# Designing a minibinder against a bacterial HPt domain-containing protein

Target sequence: MIMPGLDSVPAECRGVDFDKAALRLPAKVGALFLAAGEQRLRELDQAMAAGNAAAVMDAAHSLASLTGLLPVQALASYAREIYAAGEQGDLPSGGHAHERLSLVLGWIFEKLRSMGYEANAQ

Starting binder sequence: SDEDLLSFVAEVSEGDSDLISFLVKAFLASDDEDEIIDFIKDLIRRAKKNSKDSPYYRDRAKQLKKLLKLLEKRRDERKKKKKKKKK

Folding the sequences together gives this model.
């Protein structure tokens, strides 16, 4: 595992150009993604902490879909692993994927804000 | 029409329904429809690039292509209505 303190860019994001050329998020898409993505991640975090498998599956399913906006394929894979953990009634089996998804998305939300995207409506 | 878009979102009950509804929302809220359409073309390209051995990305590409056709049709119909109003 790569130590986060030695490399601020998550391993899943290396080689990804988050400048405009690679990501190319329109302003409305980026703004909506920050709002929806952060909300779904909070819902996932809460569902995992509560042991609520149905809520985990709902949030993970949504995140697997929404991360399709990003050129980081590992995100959808982690979300699908978390979904499977909920489906099997074995939430701890998705714990690593949940930890990685949260860390990588958190970094991406901050990266997008640093690029000028704002989580504002309309 | 907006009802055609909403009907399609309702049809996509499995797979990428949140991605599709998100893109429709962004399209309807955007001042620049062509920018959103071009972004969806990029998403299709990414999904196709990863679809060789992945039914997951193959299905995404298929759903995004259907969405793209609906959005392009709506944009073209709007352009035609603007031309007809010149009389």
């Amino acid at each position: 595992m790569i130590m986060p303190g030695l490399d601020s860019v998550p391993a899943e994001c290396r080689g990804v150009d988050f400048d405009k050329a690679a990501l190319r998020l329109p302003a409305k898409v980026g703004a909506l993604f920050l709002a929806a993505g952060e909300q779904r991640l909070r819902e996932l975090d809460q569902a995992m902490a509560a042991g609520n498998a149905a809520a985990v599956m709902d949030a993970a399913h949504s995140l697997a879909s929404l991360t399709g906006l990003l050129p980081v394929q590992a995100l959808a894979s982690y979300a699908r692993e978390i979904y499977a953990a909920g489906e099997q009634g074995d939430l701890p089996s998705g714990g690593h994927a949940h930890e990685r998804l949260s860390l990588v998305l958190g970094w991406i939300f901050e990266k997008l804000r640093s690029m000028g995207y704002e989580a504002n409506a309309q | 029409s907006d009802e055609d878009l909403l009907s399609f979102v309702a049809e996509v009950s499995e797979g990428d329904s949140d991605l599709i509804s998100f893109l429709v929302k962004a399209f309807l809220a955007s001042d620049d429809e062509d920018e959103i359409i071009d972004f969806i073309k990029d998403l299709i390209r990414r999904a196709k690039k990863n679809s060789k051995d992945s039914p997951y990305y193959r299905d995404r590409a298929k759903q995004l292509k259907k969405l793209l056709k609906l959005l392009e049709k709506r944009r073209d119909e709007r352009k035609k209505k603007k031309k007809k109003k010149k009389k």

Every structure and binding effect described here is a computational prediction, not a measurement.

## Leu43Phe

Binder Leu43, in helix 3, rests against target Leu69. With phenylalanine here, the mutant ranks lower than the reference (the best design so far, at present the starting binder).

The ring reaches target Gly68 as well as Leu69, but the binder loses hydrogen bonds from Gly15 to target His61 and from Asn50 to target Gln73. The extra bulk may shift the binder.

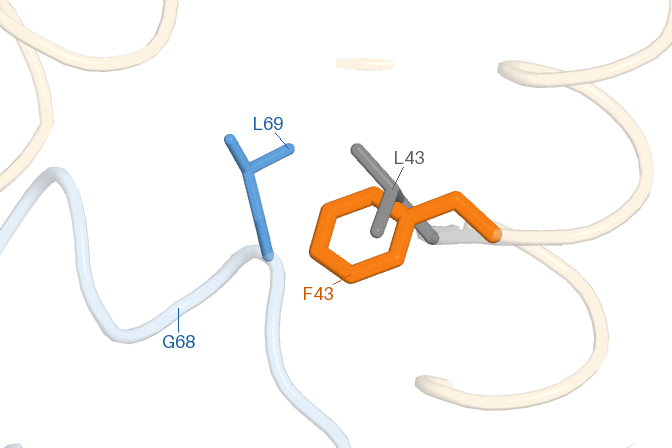
Leu43Phe beside target Gly68 and Leu69, with the old side chain gray, the new one orange and target residues blue. Throughout, dashed lines are the polar contacts of just the one model drawn; a bond that most other predictions lack is treated as absent in the text.

## Leu19Ser + Ala29Trp

In binder helix 2, Leu19 lies against target Ser65 and Leu69 and forms a backbone hydrogen bond with Ser65, while Ala29 grazes target Lys28. The pair is predicted to be neutral.

Ser19 adds hydrogen bonding to Ser65, and Trp29 meets target Lys28, Leu32 and Asn120. However, binder Phe22 leaves target Val29, Phe33 and Leu69, so gains and losses may cancel.

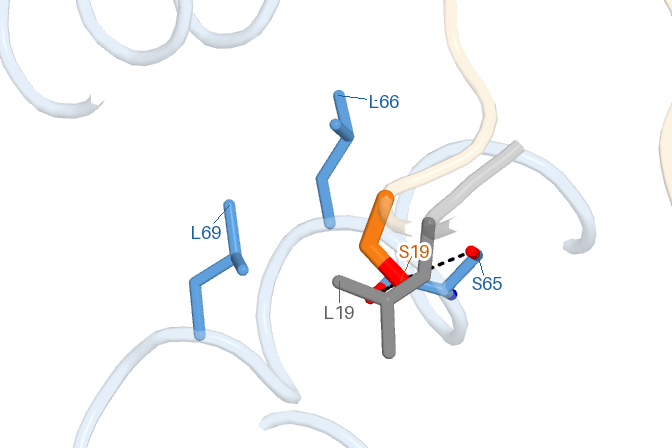
Leu19Ser with target Ser65, Leu66 and Leu69.

## Ala26Glu + Phe39Leu

Binder Ala26, in helix 2, sits just within reach of target Val29 and Leu32. Phe39, in helix 3, nestles among target Leu25, Pro26, Val29 and Leu69. This mutant ranks far worse.

No reliable bound arrangement is predicted. A charge near nonpolar surface and a smaller hydrophobic side chain are both plausible causes, which this mutant cannot separate.

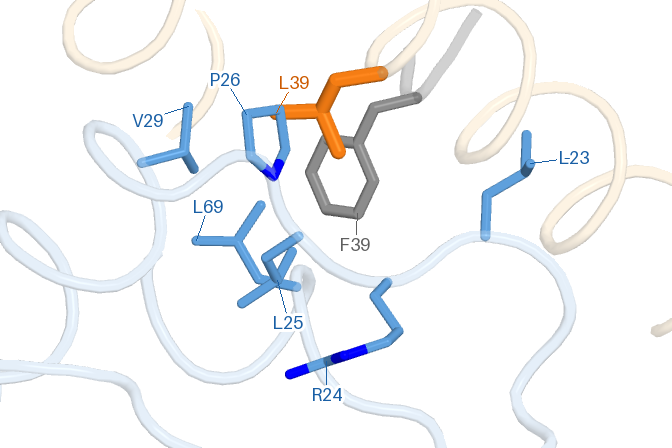
Phe39Leu amid target Leu25, Pro26, Val29 and Leu69.

## Val9Ala

Binder Val9, in helix 1, makes no lasting contact with the target. Shortening it leaves the ranking essentially unchanged.

Alanine also stays clear of the target, which probably explains the tolerance. A hydrogen bond from binder Asp16 to target Ser65 disappears at no evident cost.

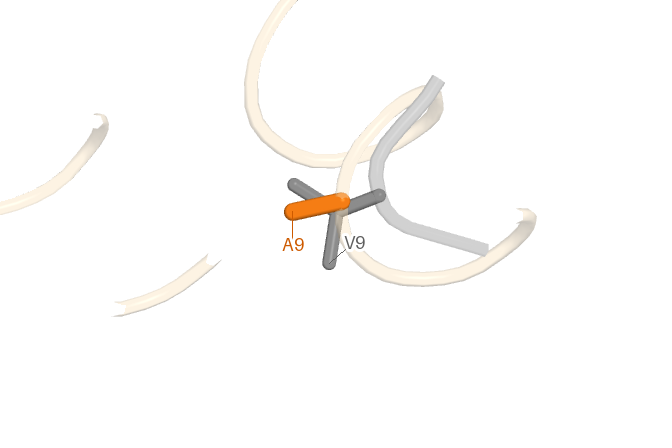
Val9Ala, with no target residue near enough to draw.

## Leu43Val

Here binder Leu43, the neighbor of target Leu69, becomes valine. The mutant performs on a par with the reference in silico.

Valine gives up Leu69 and only skims target Gly68. This position seems to accept a smaller side chain more readily than an aromatic ring.

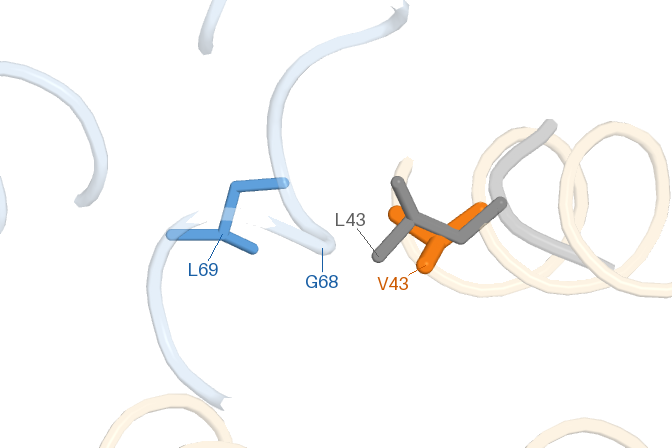
Leu43Val near target Gly68 and Leu69.

## Tyr57Glu + Arg60Asp

In binder helix 4, Tyr57 brushes target Gln73 and Ala76, and Arg60 donates a hydrogen bond to the backbone of target Ala64. Making both acidic is expected to leave affinity about the same.

Glu57 stays marginal and Asp60 makes no stable contact. Binder Asp18 loses its salt bridge to target Arg40, and binder Asp16 and Tyr56 lose hydrogen bonds. A new salt bridge from binder Asp42 to target Arg24 may partly compensate.

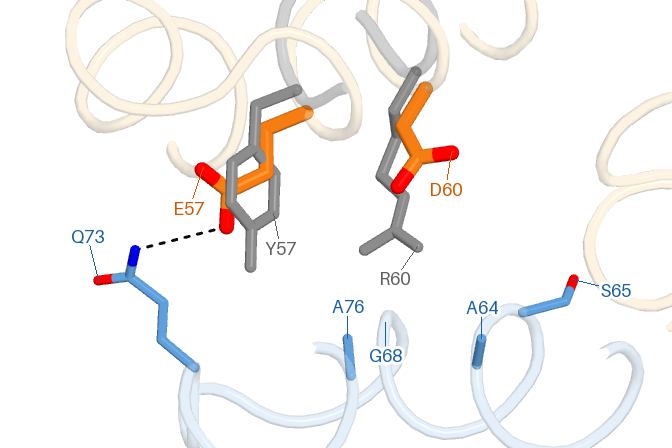
Tyr57Glu + Arg60Asp facing target Ala64, Gln73 and Ala76.

## Asp18Asn

Binder Asp18, in helix 2, forms a salt bridge with target Arg40, hydrogen-bonds to Ser62 and leans on Leu66. Replacing it with asparagine is predicted to be deleterious.

Asn18 has only glancing contact with target His61, Ser62 and Ser65. Because the side chains are similar in shape, the missing negative charge is the likely cause.

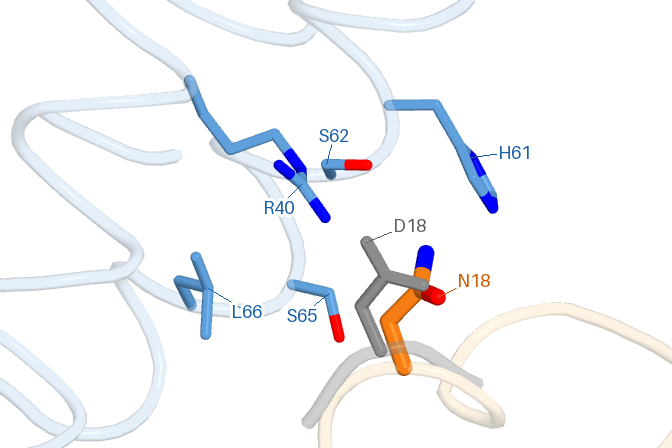
Asp18Asn with target Arg40, His61, Ser62 and Ser65.

## Lys25Phe + Arg60His

Binder Lys25, in helix 2, lightly contacts target Leu32, and Arg60 bonds to the backbone of target Ala64. The double mutant underperforms the reference in silico.

Phe25 settles against Leu32, but His60 finds no steady partner. The links from binder Gly15 to target His61 and from binder Asp18 to target Arg40 also break. These losses may outweigh the added packing, though neither mutation can be singled out.

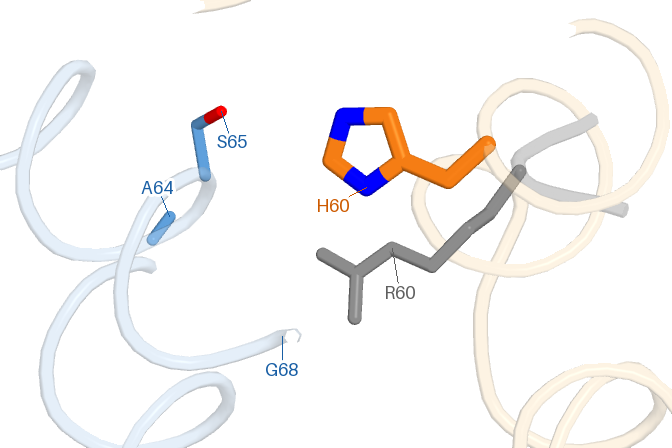
Arg60His near target Ala64, Ser65 and Gly68.

## Phe39Leu

Binder Phe39, which spans target Leu25, Pro26, Val29 and Leu69, now becomes leucine on its own. The change is expected to reduce affinity.

Leucine keeps only Val29, suggesting that the broad ring is needed to cover this nonpolar patch. The drop is smaller than with Ala26Glu + Phe39Leu, so the glutamate probably added to that loss.

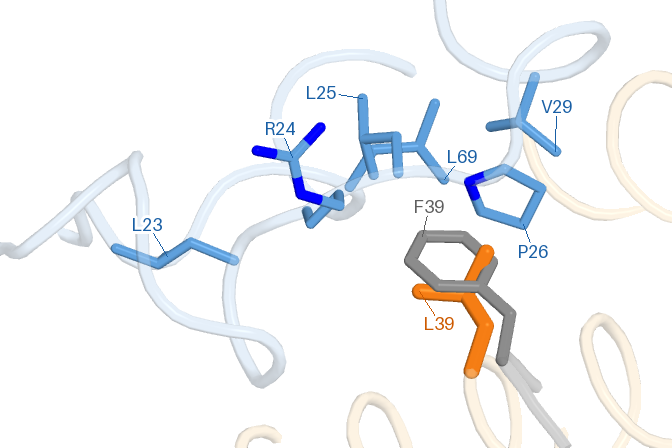
Phe39Leu with target Leu25, Pro26, Val29 and Leu69.

## Leu23Tyr

Binder Leu23, in helix 2, makes only faint contact with target Leu69. The tyrosine mutant ranks far lower.

The complex cannot be modelled with confidence, so contacts offer no explanation. The larger, more polar side chain may crowd the interface or disturb the binder's own core.

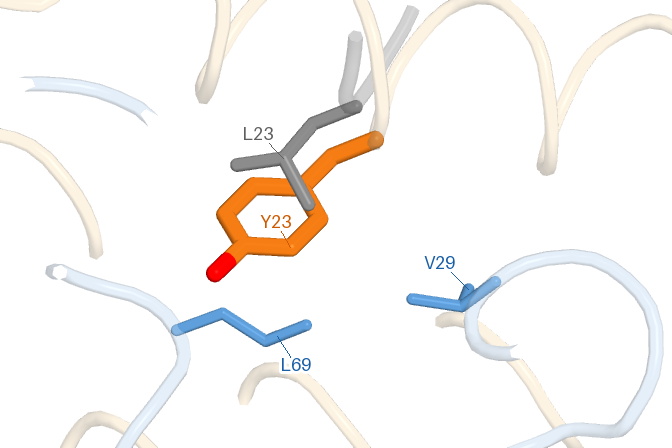
Leu23Tyr near target Val29 and Leu69.

## Arg60Tyr

Tyrosine replaces binder Arg60, the hydrogen-bond donor to the backbone of target Ala64. The mutant ranks worse.

Tyr60 loses that bond and merely grazes target Gly68, while binder Asp16 trades its hydrogen bond to target Ser65 for contact with His61. Since the mutant carrying Asp60 was neutral without the Ala64 bond, a poorly fitting ring may matter as much as the missing bond.

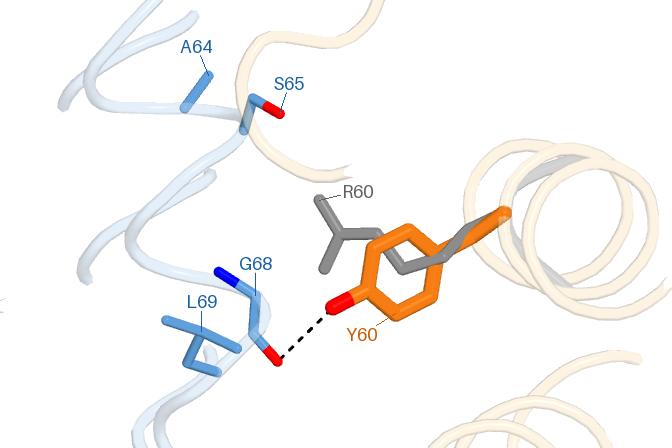
Arg60Tyr beside target Ala64, Ser65, Gly68 and Leu69.

## Leu43Met + Tyr57Ile

Binder Leu43 contacts target Leu69, and Tyr57 lies at the fringe of target Gln73 and Ala76. In silico, this pair neither gains nor loses appreciably.

Flexible Met43 preserves the Leu69 contact and Ile57 remains peripheral, which probably explains the result. Binder Asn50 loses its hydrogen bond to Gln73 without an obvious penalty.

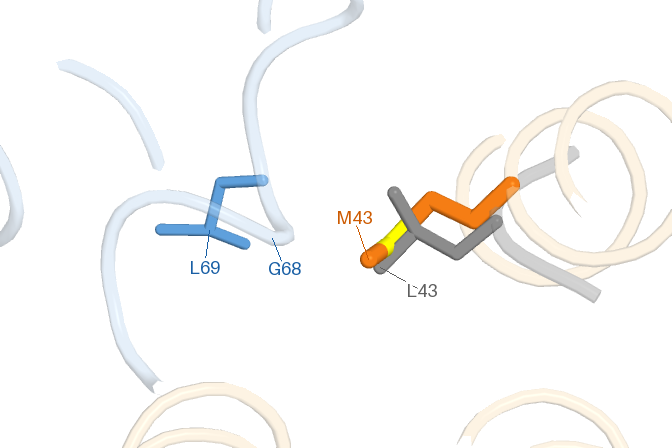
Leu43Met with target Gly68 and Leu69.

## Tyr56Phe

Binder Tyr56, in helix 4, lies against target Ala76 and Arg80 and hydrogen-bonds to the backbone of Ala64. Removing its hydroxyl is predicted to be beneficial, and the mutant becomes the reference.

Phe56 retains the Ala76 and Arg80 contacts without the hydrogen bond. The contacts alone do not explain the gain; perhaps that bond did not repay the cost of stripping water from the hydroxyl.

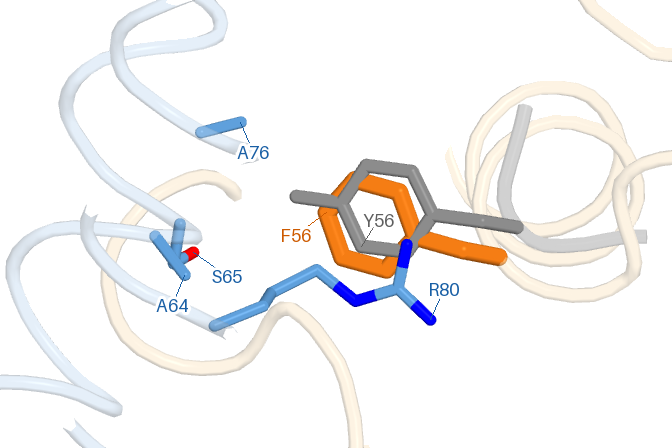
Tyr56Phe with target Ala64, Ala76 and Arg80.

## Leu19Met

Binder Leu19 sits against target Ser65 and Leu69, with a backbone hydrogen bond to Ser65. The methionine mutant outperforms the Tyr56Phe reference in silico and is carried forward.

Met19 keeps these contacts and adds target Gly68, where the absence of a side chain may leave room for a longer, flexible residue. Elsewhere, binder Ala26 meets target Lys28, and binder Phe39 and Asp42 engage target Arg24, although binder Phe22 leaves target Phe33 and Leu69.

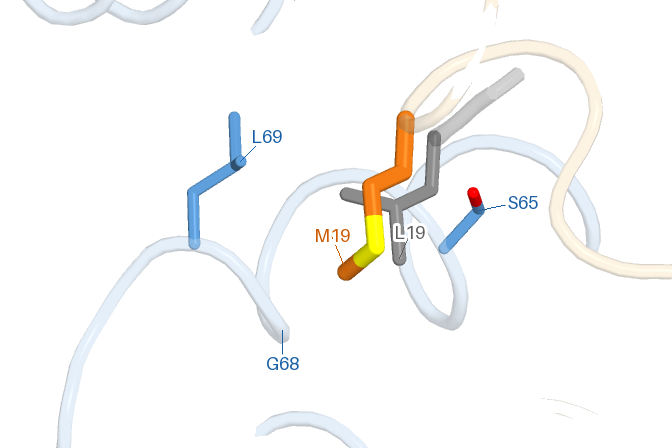
Leu19Met against target Ser65, Gly68 and Leu69.

## Gly15Lys + Asp18Glu

Binder Gly15, in a loop, forms a backbone hydrogen bond with target His61, while Asp18 engages target Arg40, Ser62 and Leu66. This mutant ranks higher than the reference carrying Tyr56Phe + Leu19Met and replaces it.

Glu18 preserves the salt bridge, the Ser62 hydrogen bond and the Leu66 contact, whereas Lys15 only brushes target His61 and Ser65. Binder Asp42 and Arg46 gain contacts with target Ala22 as the Arg24 contacts lapse. The longer acid may let the binder seat better, but either mutation could be responsible.

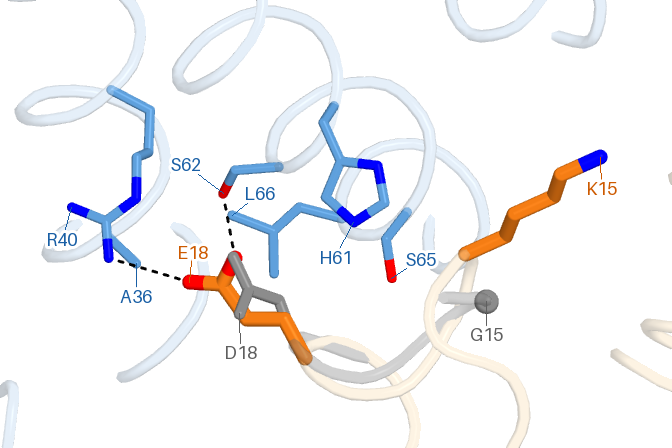
Gly15Lys + Asp18Glu with target Arg40, His61, Ser62 and Leu66.

## Met19His + Phe39Ser

Binder Met19 covers target Ser65, Gly68 and Leu69, and Phe39 covers target Leu25, Pro26, Val29 and Leu69. The pair is predicted to be strongly deleterious, and the reference stands.

No credible pose emerges. Making both side chains more polar probably strips the hydrophobic cover around Leu69, though their separate effects are unknown.

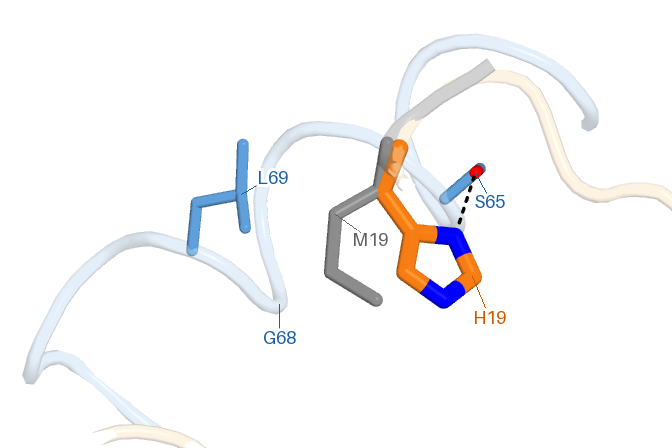
Met19His near target Ser65, Gly68 and Leu69.

## What this target wants from a binder

The best design carries Gly15Lys + Asp18Glu + Leu19Met + Tyr56Phe. It ranks far higher than the starting binder, with a confidently predicted interface.

Final binder sequence: SDEDLLSFVAEVSEKDSEMISFLVKAFLASDDEDEIIDFIKDLIRRAKKNSKDSPFYRDRAKQLKKLLKLLEKRRDERKKKKKKKKK

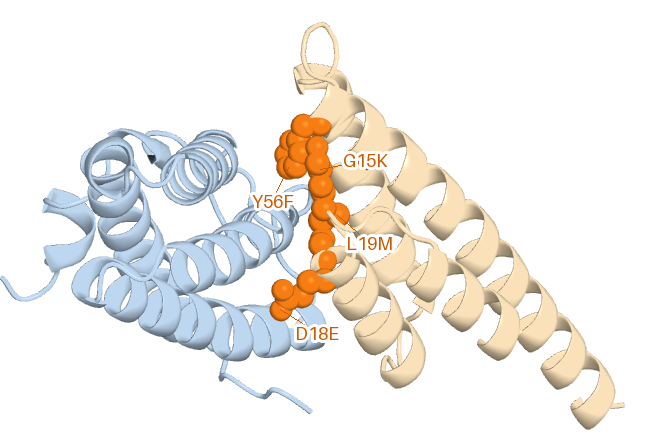
The final complex, with the target pale blue, the binder pale orange and side chains that differ from the start as orange spheres.

The predictions favor a hydrophobic center around target Leu69. Binder position 39 does best with phenylalanine, which also covers target Leu25, Pro26 and Val29. Position 19 favors methionine, and position 43 accepts leucine, valine or methionine. Binder Phe22, never mutated, extends this surface to target Leu32, Ala36 and Leu66.

Around that center, the predictions favor an acid at binder position 18, facing target Arg40 and Ser62, and phenylalanine at 56, against target Arg80. Arg60 is worth keeping for its bond to the target Ala64 backbone, though it appears dispensable in some contexts. Binder positions 9 and 57 seem tolerant.

The predictions disfavor removing the charge at binder position 18, shrinking Phe39, making 19 and 39 polar together and, probably, placing an acid at 26. They also disfavor the aromatic rings tried at 23, 43 and 60, even where a ring adds a local contact.